Q: The target is a bacteriophage CI repressor helix-turn-helix domain-containing protein from Parapedobacter, possibly just one domain of it.

Target sequence: MQNDKGVEINQRFFYALDKLVSEGSLKSARAFCMENDYLVTNLSRLRKEPSREFPLHLLEALVKDYGVSGDWLLTGKGHIIKKSLYM

Starting nanobody, numbered sequentially along the chain: QVQLQESGGGLVQAGGSLRLSCAASGRTLSSYNFGWFRQAPGTEREFVAAIIWKSGLTYYADSVKGRFTISIDKAKNTVYLQMNSLKPEDTAVYYCAAARGYLDPGGDVYWGQGTQVTVSS

Folding the sequences together gives this model.
């Protein structure tokens, strides 16, 4: 089971996922699961039970494929979406 | 590995439009971010625009916002840069770029050969 910081990261993941779907950047949570070899039912369980250990590859997929800021995702600081793909 | 081939450069009058194409080939193109950089003589390469293949999320340099549009045709594995309202300051060699992460010129980035864009007054 994850501590309070892990729960916060889980919550930011779902906030970002829901924002991406609502904006049309991601077709659906189901599509995200299919792209990342993850069961929709397991994602549903993570949403309902935020103290569960979170799969790292789902975090990486938001950052790499959908432009979510890794700093924001891990710390809550800064912009939710990367400001640039160029550093 | 990814290979990139730019086309569509040329001479155009100020206020005109031009569309650049970047044909990409290689494995797992869907896992890459793509972008355009430009370089005028005696300067460093300047970021122009970027797009994430999977999400379609786009990024633009302030100097081109509202005038340039980056896009992808996934069926043709081709990245486009639509350049409108061109100015003489846009004159440069334009390079297509691909990377799995940030499009940092000092990092692991694949580059095309470049295509010349010349904007006359």
């Amino acid at each position: 089971m994850q501590n309070d910081k892990g729960v916060e990261i889980n919550q930011r993941f779902f906030y970002a996922l829901d924002k991406l779907v609502s904006e049309g950047s991601l077709k659906s949570a189901r599509a995200f699961c299919m792209e990342n070899d993850y069961l929709v039912t397991n994602l549903s369980r993570l949403r309902k039970e935020p103290s569960r250990e979170f799969p790292l590859h789902l975090l990486e997929a938001l950052v790499k494929d959908y432009g979510v800021s890794g700093d924001w995702l891990l710390t809550g600081k800064g912009h939710i979406i990367k400001k640039s793909l160029y550093m | 590995q990814v290979q990139l081939q730019e086309s569509g450069g040329g001479l155009v009058q100020a206020g005109g439009s031009l569309r650049l194409s970047c044909a990409a080939s290689g494995r797992t193109l869907s896992s890459y971010n793509f972008g355009w950089f430009r370089q005028a003589p005696g300067t460093e390469r300047e970021f122009v625009a970027a797009i994430i293949w999977k999400s379609g999320l786009t990024y633009y340099a302030d100097s081109v916002k509202g005038r340039f549009t980056i896009s992808i045709d996934k069926a043709k594995n081709t990245v486009y840069l639509q350049m409108n309202s061109l100015k003489p300051e846009d004159t440069a060699v334009y390079y297509c770029a691909a990377a799995r992460g940030y499009l940092d010129p000092g990092g692991d980035v694949y580059w095309g050969q470049g295509t010349q864009v010349t904007v006359s007054s």

A: Every structure and binding change here is a computer prediction, not a measurement.

Q: The first design swaps in S31W, S55Q, L57V and R100N on the nanobody. S55 hydrogen-bonds to the backbone of target D65 and rests against Y66. S31 grazes target K64, R100 sits near that lysine's like charge, and L57 brushes target Y66, G67 and I81. Tighter or looser predicted binding?

A: Much looser. The model finds no reliable placement, so there are no new contacts to show which swap is responsible.

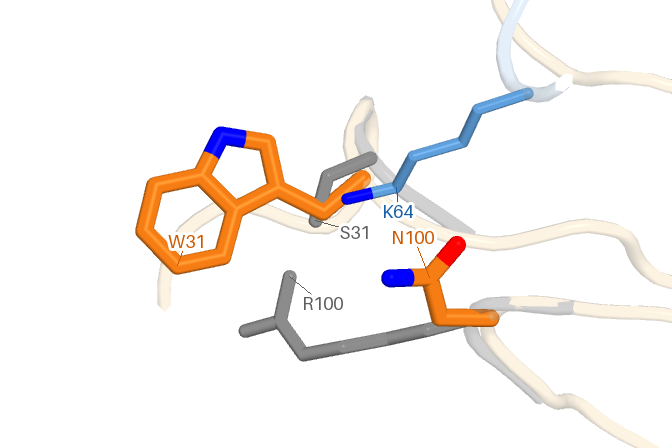
R100N and S31W near target K64, overlaid on the parent's pose, with old side chains gray, new ones orange and target residues blue. Each close-up shows one of several predicted models, with close polar atoms joined by dashes; the description keeps to bonds found in a majority of the models.

Q: Do I52S, S55E, Y59K and Y102D strengthen or weaken the modelled complex? I52 in CDR2 touches target D65 and L85, and Y102 in CDR3 touches target L85 and M87. Y59 lies along target K82 through L85, hydrogen-bonding to the K82 backbone.

A: They weaken it greatly, leaving the binding position uncertain. Three side chains around target L85 become smaller or charged, which may strip away its nonpolar cover.

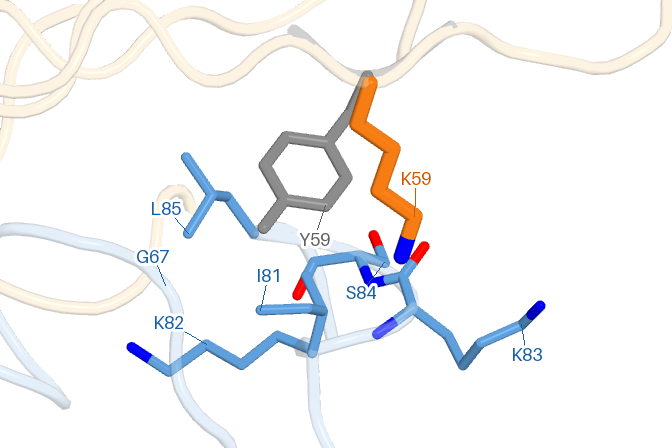
Y59K overlaid on the parent's pose, beside target I81 through L85.

Q: N33 in CDR1 also leans on target L85, as Y102 does. Would N33G with Y102I help or hurt?

A: Hurt badly, by prediction, with no dependable pose. Glycine removes a side chain and isoleucine trades a flat ring for a branch, so either could spoil the fit around that leucine.

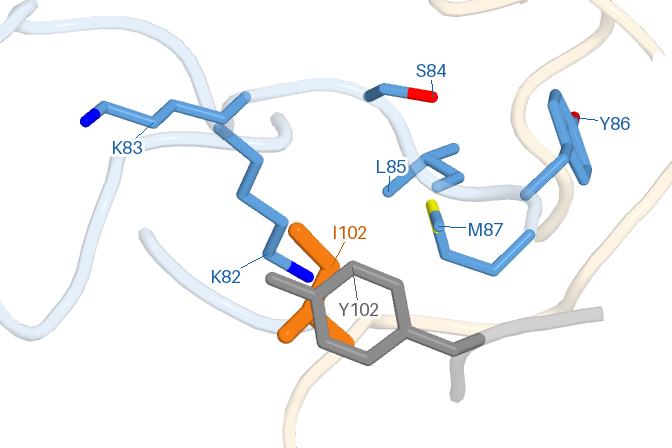
Y102I with target K82 through M87.

Q: S55R and Y59V replace the serine at target D65 and the tyrosine along target K82 through L85. Is this design predicted to bind worse than the parent sequence?

A: Yes, far worse, and it doesn't dock convincingly. Valine probably cannot span the stretch that tyrosine covers, though the bulky arginine could also be responsible.

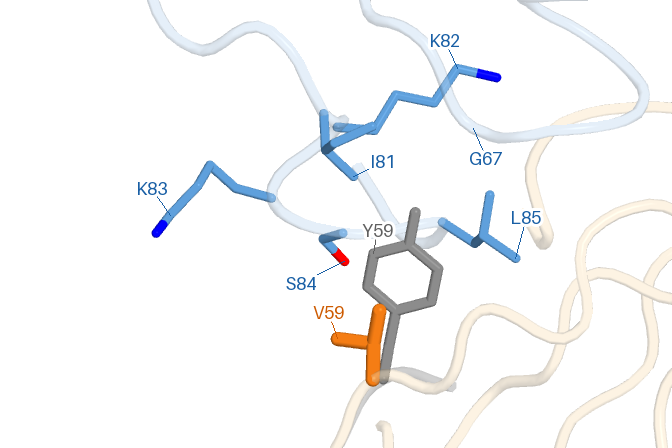
Y59V overlaid on the parent's pose, near target I81 through L85.

Q: S55A removes the hydroxyl next to target D65, and Y102P removes the ring against target L85 and M87. True or false: the predictions favor this pair over the parent sequence.

A: False; they disfavor it, and no clear pose emerges. Proline restricts the backbone and might reshape CDR3, but the two swaps can't be separated here.

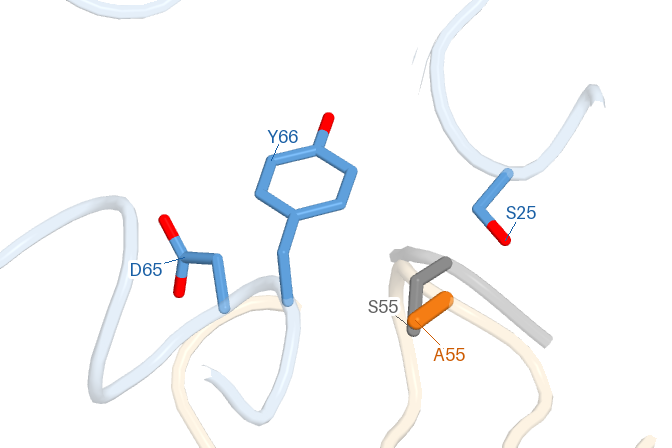
S55A with target S25, D65 and Y66.

Q: I52, Y59 and Y102 all touch target L85, while L57 only skims the patch around target Y66. Tighter or looser in the model after I52K, L57N, Y59H and Y102Q?

A: Far looser, with no settled arrangement. All four positions become more polar, which plausibly suits a leucine-centered surface poorly.

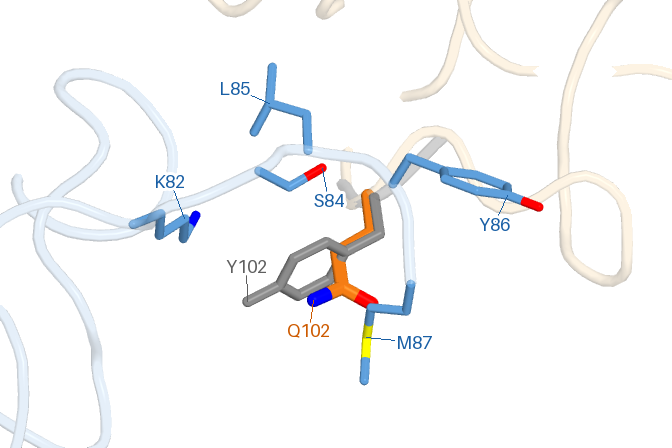
Y102Q overlaid on the parent's pose, near target K82, L85 and M87.

Q: Do S55H, L57V, Y59F and Y102D strengthen or weaken the predicted complex? They alter the contacts with target D65, Y66, the K82 backbone and L85, respectively.

A: They weaken it sharply, and the placement is unreliable. Phenylalanine keeps the ring at 59 but lacks the hydroxyl, and aspartate puts a charge beside nonpolar target residues. Either might cost something, as might the other swaps.

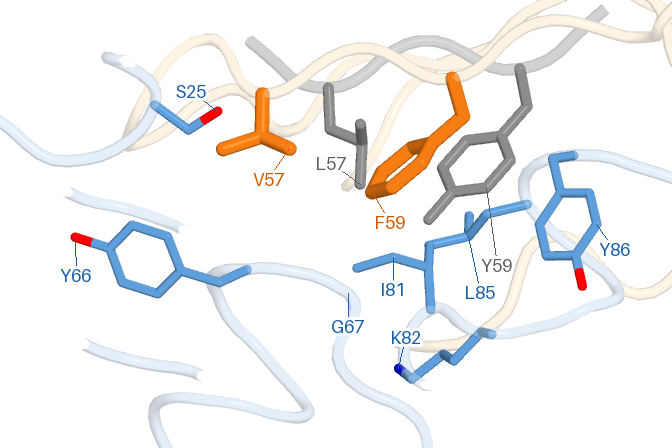
Y59F and L57V near target Y66, I81, K82 and L85.

Q: K54 forms a salt bridge with target D65, and L103 pairs backbone to backbone with target L85. R100 is near target K64, and Y102 is against target L85 and M87. Would K54R, R100H, Y102F and L103Q help or hurt?

A: Hurt considerably, the model says, and it offers no trustworthy pose. K54R and Y102F are chemically conservative, but nothing shows whether they are harmless.

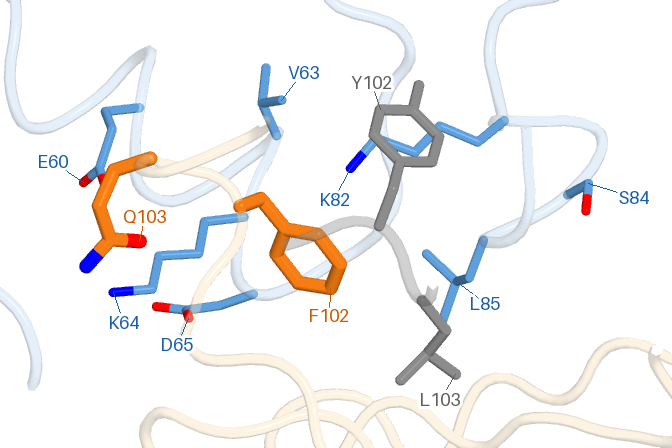
Y102F and L103Q overlaid on the parent's pose, near target K64, K82 and L85.

Q: L57 makes only glancing contact with target Y66, G67 and I81, and R100 faces target K64. Is the design with L57R and R100N predicted to bind worse than the parent sequence?

A: No, better, and it becomes the parent sequence. R57 forms a salt bridge with target E23, hydrogen-bonds to S25 and the Y66 backbone, and lies against I81. N100 hydrogen-bonds to target K64. Arginine seems to reach polar partners that leucine cannot use, while asparagine replaces a likely repulsion with an attraction. The credit can't be divided, though R100N also appeared in the first design, so it doesn't guarantee a gain.

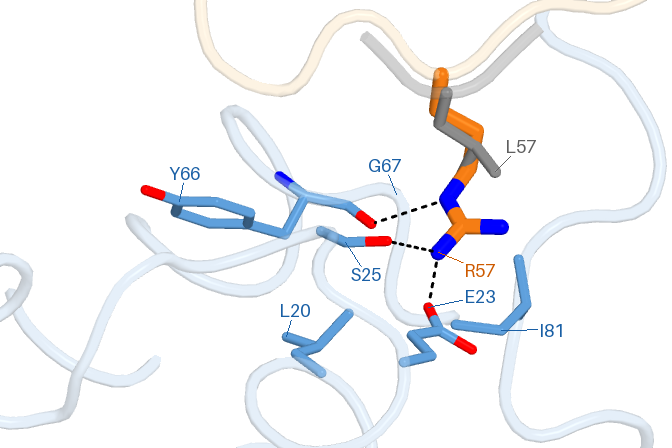
L57R with target E23, S25, Y66 and I81.

Q: A50 touches target L85, and L103 bonds to that residue's backbone. True or false: A50S with L103W would favor predicted binding.

A: False; the pair strongly disfavors it, and the model can't place the nanobody with confidence. A hydroxyl beside the leucine may be unwelcome, or tryptophan may be too large to preserve the backbone pairing.

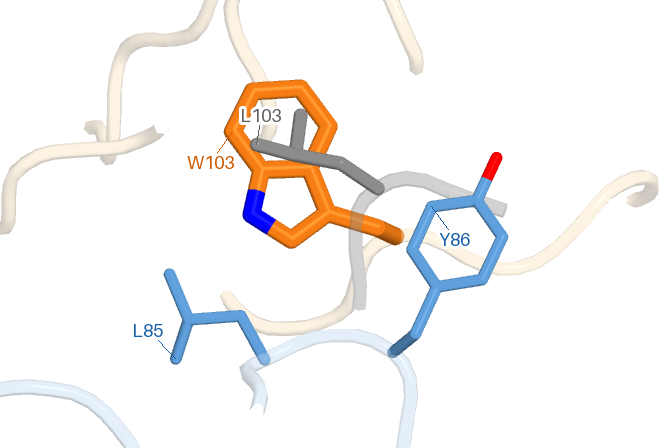
L103W with target L85 and Y86.

Q: K54 pairs with target D65, N100 with K64, and L103 with the L85 backbone. Y102 now contacts target K82, L85 and M87. Tighter or looser predicted binding after K54R, N100V, Y102R and L103V?

A: Much looser, without a credible pose. Valine cannot make the side-chain hydrogen bond to target K64, and arginine at 102 brings positive charge toward target K82. Both are possible causes.

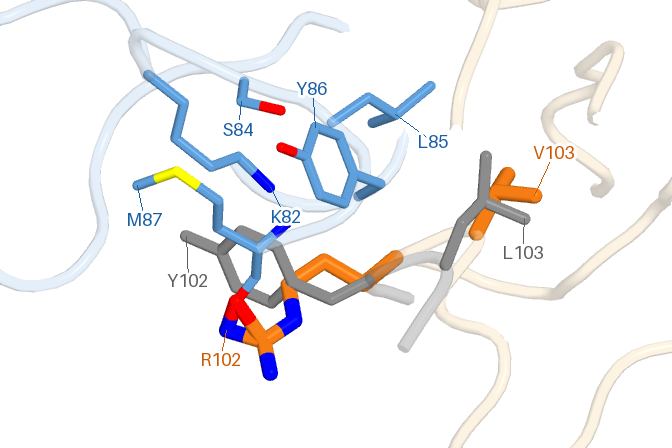
Y102R and L103V near target K82, L85 and M87.

Q: Does Y102L alone, replacing the ring against target K82, L85 and M87, strengthen or weaken the modelled complex?

A: It weakens it. Leucine still touches target L85 and M87 but loses K82. That suggests nonpolar contact is only part of what this position contributes.

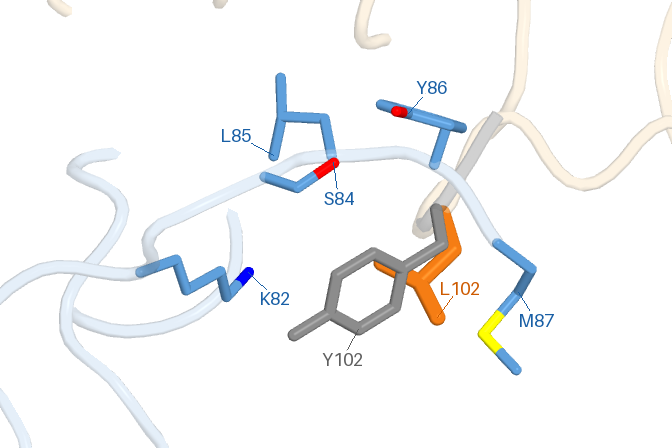
Y102L with target K82, L85 and M87.

Q: I52 touches target D65 and L85, S55 bonds to the D65 backbone, L103 bonds to the L85 backbone, and D104 just grazes target M87. Would I52L, S55A, L103F and D104P help or hurt?

A: Help, by prediction, and all four join the parent sequence. L52 sits against target Y66 and L85, and A55 keeps the Y66 contact without the hydrogen bond. F103 pairs with the backbones of target L85 and Y86, and P104 rests on Y86.

Elsewhere, the nanobody's N33 bonds to the target's K64 backbone and its K54 gains contact with target E35 and Y66, while its N33 and A50 leave target L85. The interface seems to reseat, perhaps helped by proline stiffening CDR3, but no swap is isolated. Serine's hydrogen bond at 55 appears dispensable in this setting.

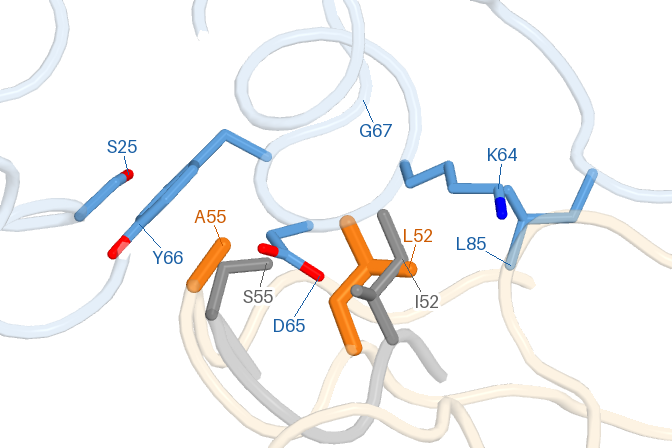
I52L and S55A with target D65, Y66 and L85.

Q: Y102 now hydrogen-bonds to the backbone of target V63 and touches V63, K82 and L85. F103 pairs with the target backbone at L85 and Y86. Is the design with Y102W and F103A predicted to bind worse than the parent sequence?

A: Yes, worse. W102 touches target L85 and M87 but gives up V63 and K82. A103 makes no lasting contact, and the nanobody's L52 loses target L85. Alanine has the same backbone groups as phenylalanine, so the larger side chain may help position them, though tryptophan could also shift the loop.

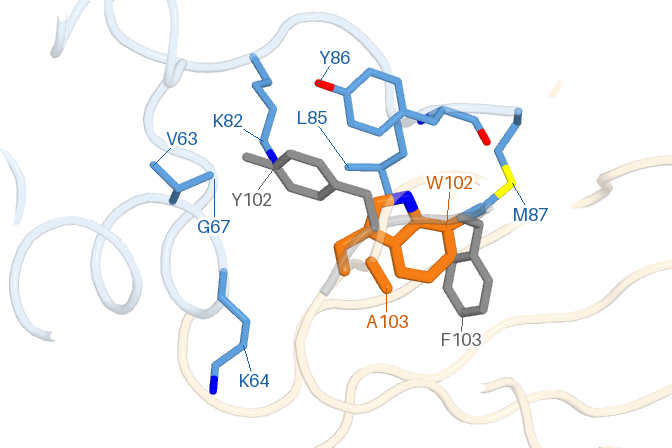
Y102W and F103A near target V63, K82, L85 and Y86.

Q: Y102N alone replaces that tyrosine against target V63, K82 and L85. True or false: the predictions favor it over the parent sequence.

A: True, and the swap is carried forward. N102 hydrogen-bonds to target K82 and still touches L85. The nanobody's P105 gains target M87, while its P104 loses Y86. A compact amide probably suits the lysine, which fits the loss of K82 contact with leucine and tryptophan. Polarity alone may not suffice, since aspartate, glutamine and arginine here all appeared in poorer designs, albeit with other swaps.

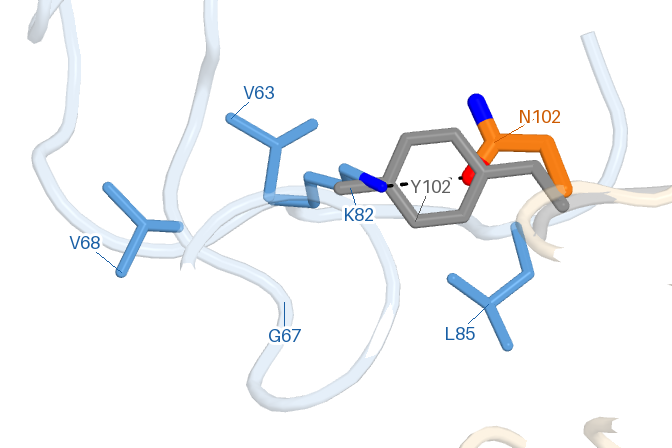
Y102N with target V63, K82 and L85.

Q: R57 engages target E23, S25, Y66 and I81, and P105 rests on target M87. Tighter or looser in the model after R57L and P105L?

A: Far looser. L57 merely brushes target Y66, G67 and I81, and L105 holds no stable contact. Losing the salt bridge and hydrogen bonds is a likely cause, but removing proline may also unsettle CDR3.

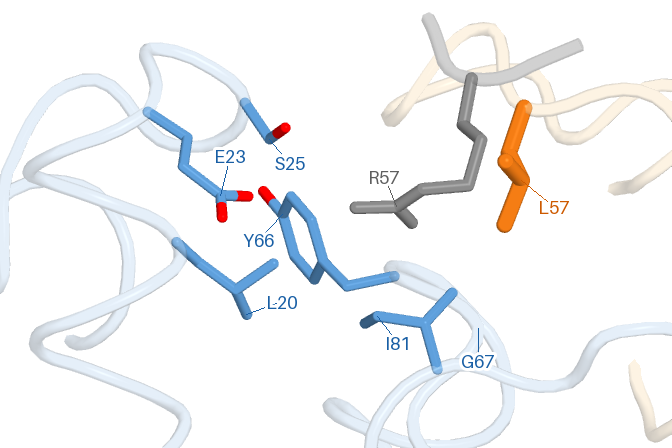
R57L with target E23, S25, Y66 and I81.

Q: N33 bonds to the backbone of target K64, A55 touches target Y66, R57 pairs with target E23, and F103 bonds to the backbone of target L85. Do N33A, A55S, R57L and F103L strengthen or weaken the predicted complex?

A: They weaken it greatly, leaving no well-defined pose. Three swaps restore starting residues, and the fourth removes the amide at 33. The loss is consistent with R57 mattering but doesn't prove it.

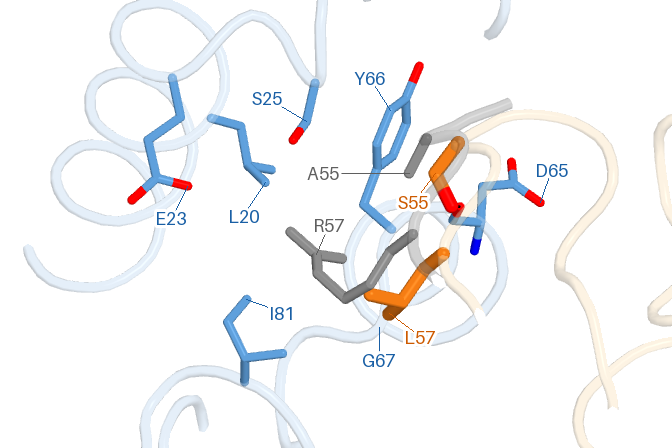
R57L and A55S near target E23, S25, D65 and Y66.

Q: Which design comes out best overall?

A: The one carrying I52L, S55A, L57R, R100N, Y102N, L103F and D104P. It is predicted to bind far better than the start, though the model is only moderately sure of its interface.

Final sequence: QVQLQESGGGLVQAGGSLRLSCAASGRTLSSYNFGWFRQAPGTEREFVAAILWKAGRTYYADSVKGRFTISIDKAKNTVYLQMNSLKPEDTAVYYCAAANGNFPPGGDVYWGQGTQVTVSS

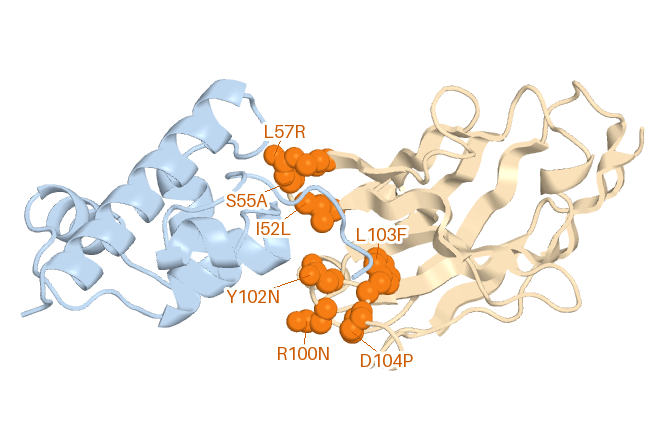
The final complex, with the target pale blue, the nanobody pale orange and side chains that differ from the start as orange spheres.

Q: What does this target want from a binder?

A: The predictions favor nonpolar cover for the target's tail. Nanobody L52 and Y59 meet target L85, framework F37 and F47 meet Y86, and P105 meets M87. F103 pairs with the L85 backbone, followed by a proline at 104 that may steady the loop. A small alanine at 55 sits against target Y66.

Around that core they favor matched polar partners. Arginine at 57 reaches target E23 and S25, and lysine at 54 pairs with target D65. Neutral asparagines face the target's lysines, with 33 and 100 at K64 and 102 at K82. Only position 102 is varied alone, so the preference for asparagine there has the most direct support.

They disfavor leucine at 102. More tentatively, because those swaps come in groups, they argue against positive charge beside target K64 or K82, replacing Y59, making 52 polar, shrinking 103 to alanine and giving up R57.